The starting design is a 124-residue nanobody aimed at ribosome-binding factor A from a Clostridiales bacterium. It sits across the target's strands and neighbouring loops, using CDR2, CDR3 and a patch of framework. None of these binders has been made or assayed, and every structure and binding effect comes from computation.

Target sequence: MSFRIDRLNSEMRKVIADVIDNKIKDPRVTQMVSVTNVEVAKDLKTAKVYLSIFGDEDKCKATFEAIRNAAGFIRKELSVAFSEIRSVPSLEFKLDTSMQYSSKIESILEDIKNGGGNNGN

Starting nanobody: QVQLQESGGGLVQAGGSLRLSCAASGRTSDIHSMGWFRQAPGKEREFVAAVRLRRGRTYYADSVKGRFTISRDNAKNTVFLQMNSLKPEDTAVYYCAGLFDEYTGGGPRPEYYWGKGTQVTVSS

This is the structural model for those sequences.
């Protein structure tokens, strides 16, 4: 376990979340975004940024694309915040559906327990 | 651990109003956002509204914008959903959701918690 990488992941998550919430000016960023995880590669060249986006599907897709298109701006804000790093990683944005997935799995399990295949309590 | 408890659901005529409450108890100092989702029979759970607790920014689904208002108690442990001009299609179980940072030895990570839900039924 590397505390340096874990701390970097956590600190970058906070900066990226703040930039998305408060600094991106693209009017297509309309939906609530949660940055759920940041995974910086060990060589510091790339980072995966996981986003949960809440709201109507079409607006969530537009918000996601606007954030992806703002990757350069987000990288610039990261380089200001992390001036001790020679080159901040390039960003790959991914949708995190774990909140929706977890709810769906729980619903399926509830159906099974309540009588899908069991005919009793 | 955190517990979320909804209240305020019920039966109301179309055009009427209801006010839902969600109280958080337990480790509430880590809550940074709270909101509401709803699930009608046979449909997927859908986003309704949310608020950032520190700065107060609010978000609404298009289907409720202008009719519903999310707000927070200054004591910071309760959020409300004022639902006006209710329609039969608003009928659903309404769930409170909370987003928390869980602090372990490795730093903060987001956690999602759900309430048990409160039924809202809008008759025509």
């Amino acid at each position: 376990m590397s505390f340096r990488i874990d701390r970097l992941n956590s600190e970058m998550r906070k900066v990226i979340a703040d930039v998305i919430d408060n600094k991106i000016k693209d009017p297509r960023v309309t939906q609530m975004v949660s940055v759920t995880n940041v995974e910086v590669a060990k060589d510091l060249k790339t980072a995966k940024v996981y986003l949960s986006i809440f709201g109507d599907e079409d607006k969530c897709k537009a918000t996601f694309e606007a954030i992806r298109n703002a990757a350069g701006f987000i990288r610039k804000e990261l380089s200001v915040a992390f001036s001790e790093i020679r080159s901040v990683p390039s960003l790959e944005f991914k949708l995190d559906t774990s909140m929706q997935y977890s709810s769906k799995i729980e619903s399926i399990l509830e159906d099974i327990k309540n009588g899908g295949g069991n005919n009793g309590n | 651990q955190v517990q979320l408890q909804e209240s305020g659901g019920g039966l109301v005529q179309a055009g009427g109003s209801l006010r839902l409450s969600c109280a958080a108890s337990g480790r509430t100092s880590d809550i940074h956002s709270m909101g509401w989702f709803r699930q009608a029979p046979g449909k997927e759970r859908e986003f309704v509204a949310a608020v950032r607790l520190r700065r107060g920014r609010t978000y609404y689904a298009d289907s409720v914008k202008g009719r519903f208002t999310i707000s927070r108690d200054n004591a910071k442990n309760t959020v409300f959903l004022q639902m006006n001009s209710l329609k039969p299609e608003d009928t659903a179980v309404y769930y409170c959701a909370g987003l928390f940072d869980e602090y372990t030895g490795g730093g903060p990570r987001p956690e999602y918690y759900w309430g048990k839900g409160t039924q809202v039924t809008v008759s025509s």

Numbering runs sequentially along each chain, not by an antibody scheme. The binder's CDR2 gathers around target Met32 and Asp21, its framework Phe37 and Phe47 rest on target Phe54, and its CDR3 reaches target Arg13, Thr36 and Met99. Each mutant is built from and compared with the reference, the best design so far.

Q: Binder Ala50, in CDR2, packs against target Met32. What follows from changing alanine 50 to tyrosine?

A: Predicted binding is reduced. The tyrosine still meets Met32, but the pose shifts, suggesting that the ring crowds a space suited to a methyl group. Alanine stays.

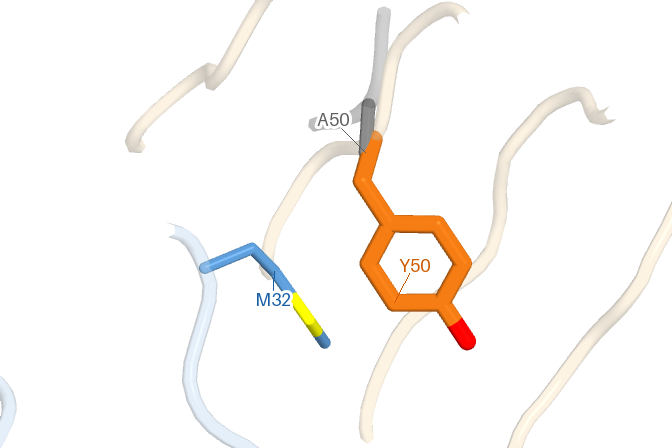
Alanine 50 to tyrosine beside target Met32, with the old side chain gray, the new one orange and target residues blue. Only one of the repeated predictions is pictured each time, with dashes for its possible hydrogen bonds; the text follows the consensus of the predictions, so the two can differ.

Q: In the binder, CDR2's Arg57 hydrogen-bonds to the backbone of target Asp21, and CDR3's Tyr112 lies against target Thr36 and Met99. What if we change both arginine 57 to phenylalanine and tyrosine 112 to phenylalanine?

A: The pair is expected to hurt badly, and the mutant has no reliable pose. Both mutations remove hydrogen-bonding groups, but their effects cannot be separated. Neither is kept.

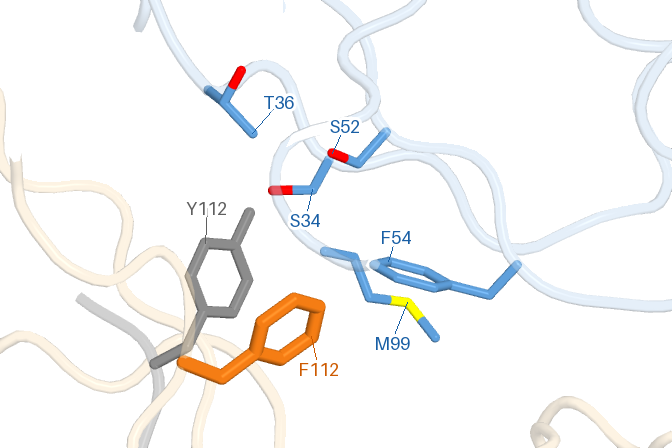
Tyrosine 112 to phenylalanine, with target Thr36, Phe54 and Met99.

Q: Binder Tyr59, in CDR2, rests on target Gln31 and Met32. How does tyrosine 59 to lysine fare?

A: Predicted binding is greatly reduced, and the binder cannot be placed with confidence. A flexible, charged chain is probably a poor substitute for a flat ring over methionine. The reference stands.

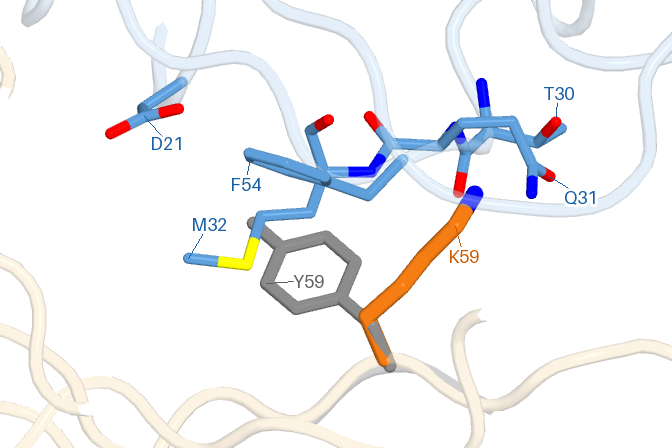
Tyrosine 59 to lysine, laid onto the earlier design's pose, with target Gln31 and Met32.

Q: Binder Asp101, in CDR3, forms a salt bridge with Arg13 on a target helix. What does aspartate 101 to valine do?

A: It is expected to hurt, and the pose becomes uncertain. Valine cannot pair with arginine's charge, which may explain the loss. Aspartate is retained.

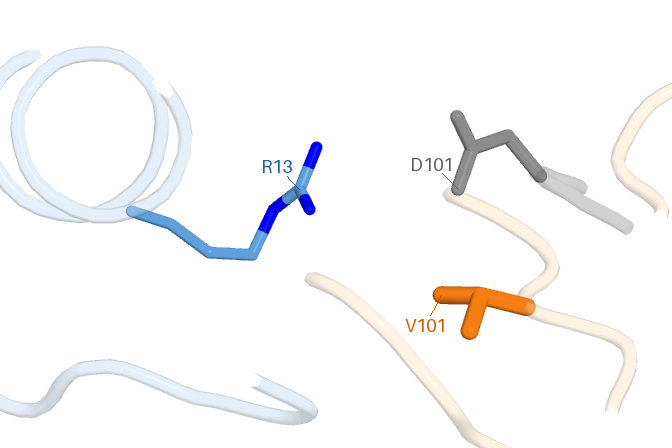
Aspartate 101 to valine, with target Arg13.

Q: Binder Arg52, in CDR2, makes a salt bridge with target Asp21, packs against Met32 and hydrogen-bonds to the Val33 backbone. What about arginine 52 to asparagine?

A: Predicted binding is sharply reduced, and no dependable pose emerges. Short, neutral asparagine probably lacks the reach and charge to do these jobs together. The mutant is dropped.

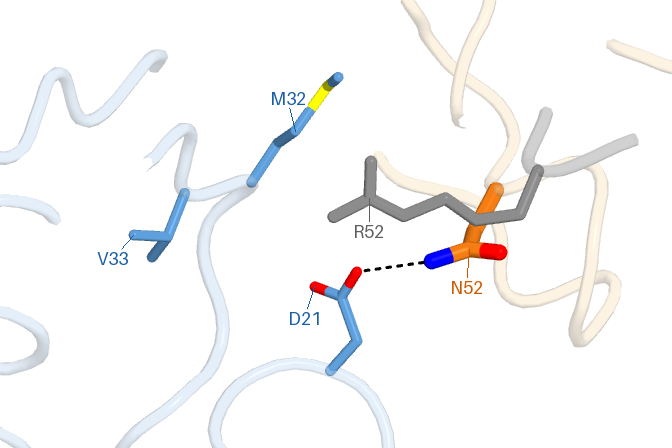
Arginine 52 to asparagine, with target Asp21, Met32 and Val33.

Q: Take the same binder Arg52, touching target Asp21, Met32 and Val33. What about arginine 52 to lysine?

A: Predicted binding is improved, and this mutant becomes the reference. Lysine keeps the salt bridge, the packing and the backbone hydrogen bond, while binder Arg55 gains contact with target Asn22. The site appears to want a long, positive side chain, though the contacts do not settle why lysine does better.

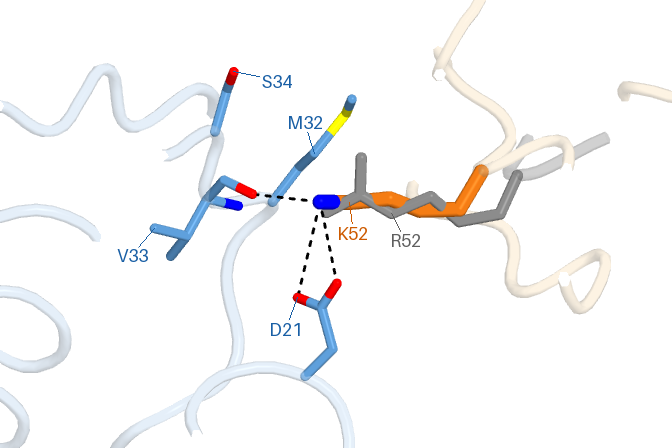
Arginine 52 to lysine, with target Asp21, Met32 and Val33.

Q: Binder Pro110, in CDR3, has no consistent contact with the target. What comes of proline 110 to leucine?

A: The mutation is expected to help and joins the reference. The pose shifts, and leucine packs against target Arg13 and Thr36, forming a backbone-to-backbone hydrogen bond with the latter. Unlike proline, leucine has a backbone NH to donate, which may let the loop pair with the target strand.

Binder Pro108, Arg109 and Tyr112 gain contacts with target Ser10, Asn37 and Phe54, respectively. Binder Leu99 leaves Phe54, and Asp101 loses its salt bridge to Arg13, so that bridge seems dispensable in this pose.

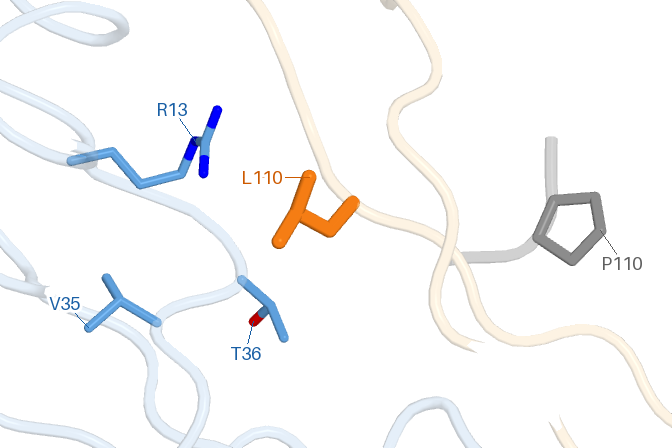
Proline 110 to leucine, with the old binder laid onto the new pose, beside target Arg13, Val35 and Thr36.

Q: In the binder's CDR3, Pro108 touches target Ser10, while Tyr112 now hydrogen-bonds to target Ser52 and packs against it, Phe54 and Met99. What results from proline 108 to serine together with tyrosine 112 to methionine?

A: Predicted binding is improved, and both enter the reference. Ser108 hydrogen-bonds to target Ser10 and Arg13 through its side chain and backbone. Met112 gives up Ser52 but stays on Phe54 and Met99, and binder framework Glu44 gains hydrogen bonds to target Ser102 and the Ser103 backbone. Serine plausibly suits the polar helix face and methionine the hydrophobic patch, but neither can be credited alone.

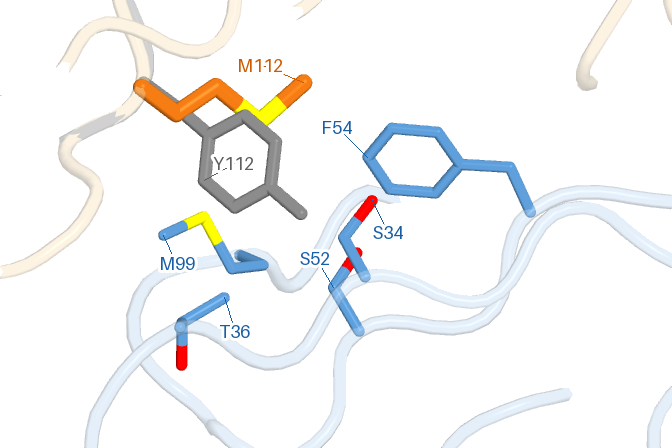
Tyrosine 112 to methionine, with target Ser52, Phe54 and Met99.

Q: Binder Arg109, in CDR3, leans on target Asn37. What is the effect of arginine 109 to asparagine?

A: Predicted binding is essentially unchanged, so arginine stays. Asparagine keeps the packing and adds a hydrogen bond to Asn37, while binder Ser108 loses one to target Ser10. Positive charge seems unnecessary here.

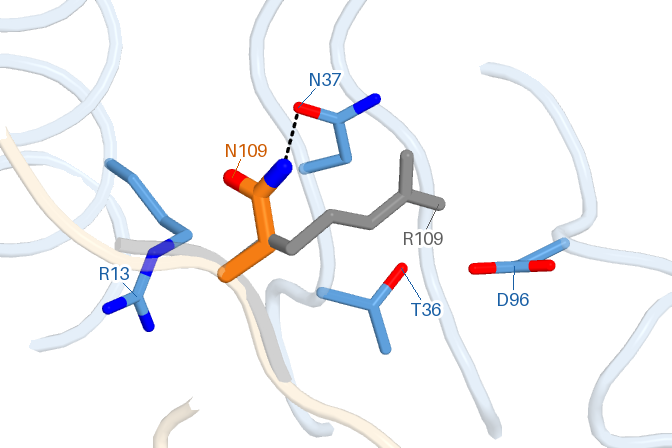
Arginine 109 to asparagine, with target Thr36 and Asn37.

Q: Binder Tyr59 still covers target Gln31 and Met32. How does tyrosine 59 to phenylalanine compare?

A: Little difference in binding is predicted, and the reference holds. Phenylalanine makes the same contacts. Taken with the lysine mutant, this suggests that the ring matters and the hydroxyl adds little.

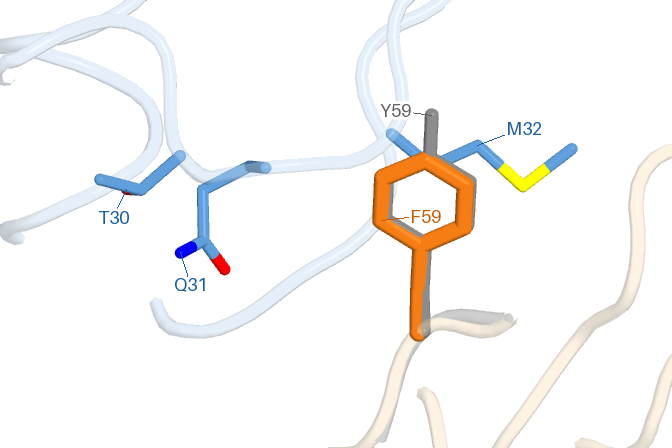
Tyrosine 59 to phenylalanine, with target Gln31 and Met32.

Q: Binder Gly107, in CDR3, only grazes target Asp6 and Ser10. What happens with glycine 107 to proline?

A: Predicted binding stays level, and glycine remains. Proline settles against target Asp6 and Asn9, but these polar residues probably offer little reward for nonpolar packing.

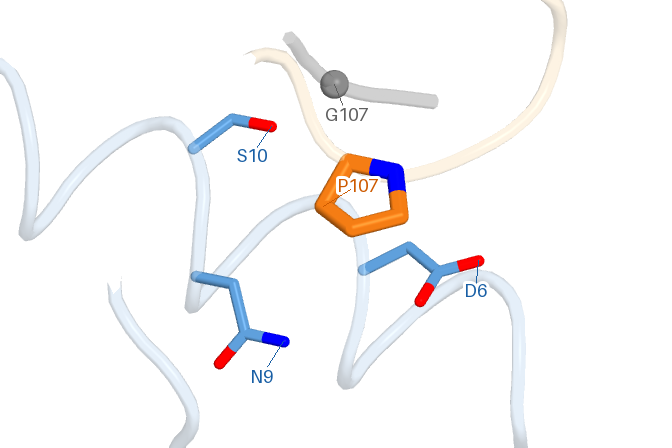
Glycine 107 to proline, with target Asp6, Asn9 and Ser10.

Q: Binder Leu99, in CDR3, contacts target Met99. What does leucine 99 to isoleucine bring?

A: It is expected to be about neutral and is not adopted. Isoleucine touches target Phe54 as well as Met99, yet the similarly sized hydrophobic side chains appear interchangeable.

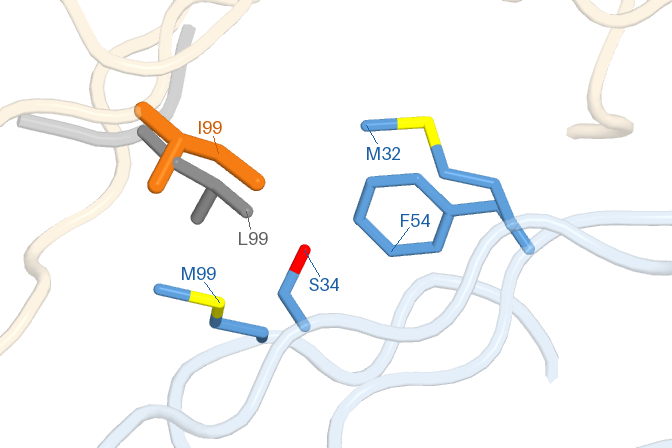
Leucine 99 to isoleucine, with target Phe54 and Met99.

Q: Return to binder Arg109, against target Asn37. How does arginine 109 to threonine do?

A: Predicted binding hardly moves, leaving the reference in place. Threonine also packs against Asn37, while binder Glu44 loses its packing on target Ser102 and binder Ser108 a hydrogen bond to target Ser10. Side-chain length seems to matter little at 109.

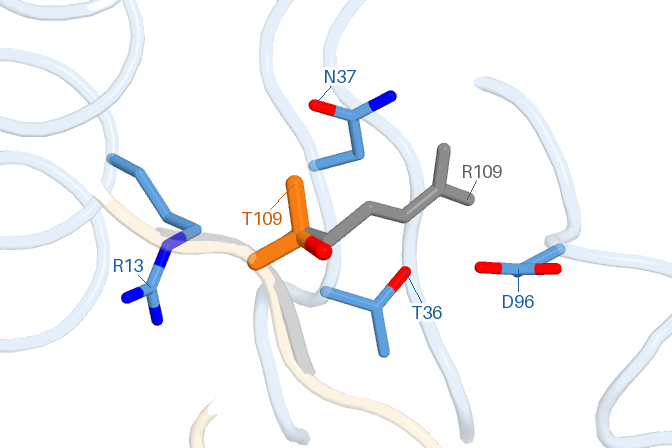
Arginine 109 to threonine, with target Thr36 and Asn37.

Q: Binder Arg55, in CDR2, touches and hydrogen-bonds to target Asn22. What follows from arginine 55 to tyrosine?

A: Predicted binding is about the same, so arginine is kept. Tyrosine merely brushes target Asp18 and Asn22, while binder Arg57 regains its hydrogen bond to the target Asp21 backbone, perhaps offsetting the loss.

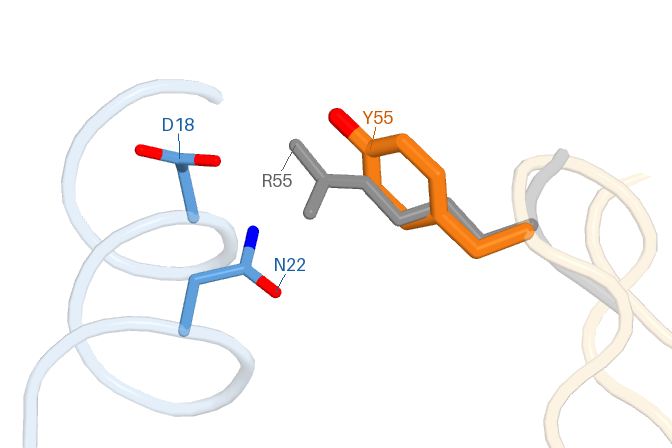
Arginine 55 to tyrosine, with target Asp18 and Asn22.

Q: Binder Glu111, in CDR3, makes only glancing contact with target Met99. What about reversing its charge, glutamate 111 to lysine?

A: No real change in binding is expected, and glutamate stays. Lysine is just as peripheral, which probably explains why charge matters so little. Binder Ser108 again loses a hydrogen bond to target Ser10.

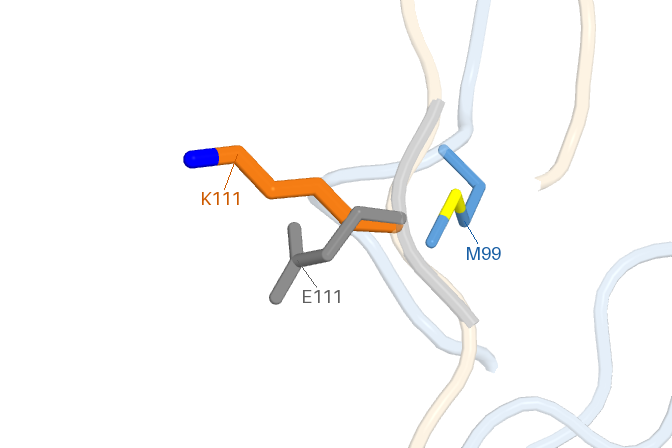
Glutamate 111 to lysine, with target Met99.

Q: Binder Gly107 lies at the fringe of target Asp6 and Ser10. What does glycine 107 to lysine do?

A: Predicted binding is much as before, and the mutant is set aside. Lysine only skims Asp6, forming no salt bridge. Binder Ser108 loses its hydrogen bonds to target Ser10 and its backbone bond to Arg13, suggesting that these bonds are not essential.

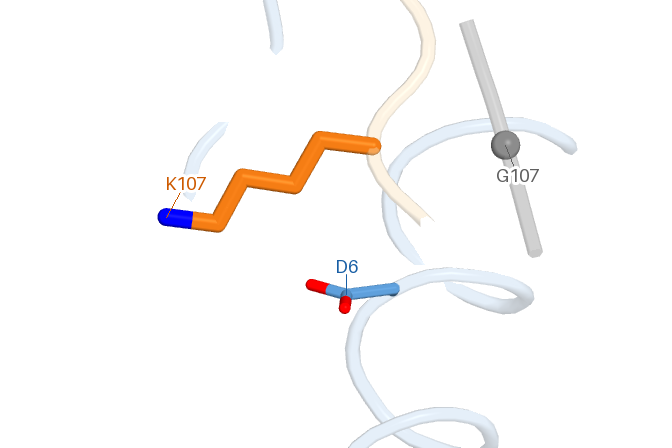
Glycine 107 to lysine, with the old binder laid onto the new pose, beside target Asp6.

The best design combines arginine 52 to lysine, proline 108 to serine, proline 110 to leucine and tyrosine 112 to methionine. Its predicted binding is greatly improved over the start, and its interface is modelled with confidence, with binder Asp101 once more paired with target Arg13.

Final nanobody: QVQLQESGGGLVQAGGSLRLSCAASGRTSDIHSMGWFRQAPGKEREFVAAVKLRRGRTYYADSVKGRFTISRDNAKNTVFLQMNSLKPEDTAVYYCAGLFDEYTGGGSRLEMYWGKGTQVTVSS

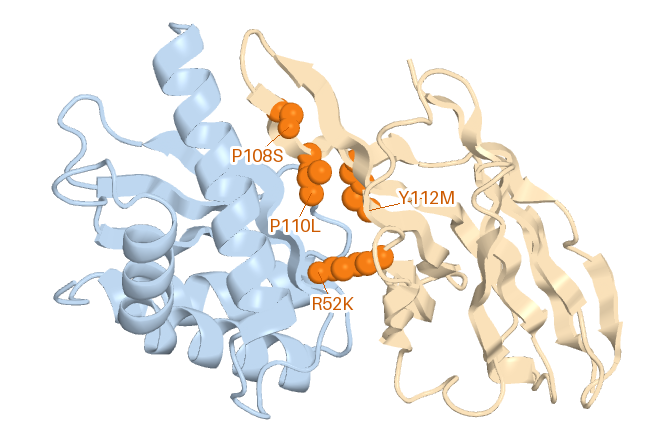
The final complex, with the target pale blue, the binder pale orange and side chains that differ from the start as orange spheres.

Against this target, the predictions favor a CDR2 fitted closely around target Met32: small alanine at binder position 50, an aromatic ring at 59, and a long positive side chain at 52, preferably lysine, to reach target Asp21. In CDR3 they favor leucine at 110, pairing with target Thr36, and the combination of serine at 108 and methionine at 112. Binder residues 99 and 112 and the framework's aromatic side chains cover the hydrophobic surface of target Phe54, Met99 and Tyr101, though the framework is never varied.

Binder positions 55, 107, 109 and 111 tolerate the substitutions tried, without predicted gain. The predictions argue against a bulky ring at 50, a short neutral residue at 52, lysine at 59, proline at 110 and, at least in the starting design, valine at 101 or phenylalanines at 57 and 112 together.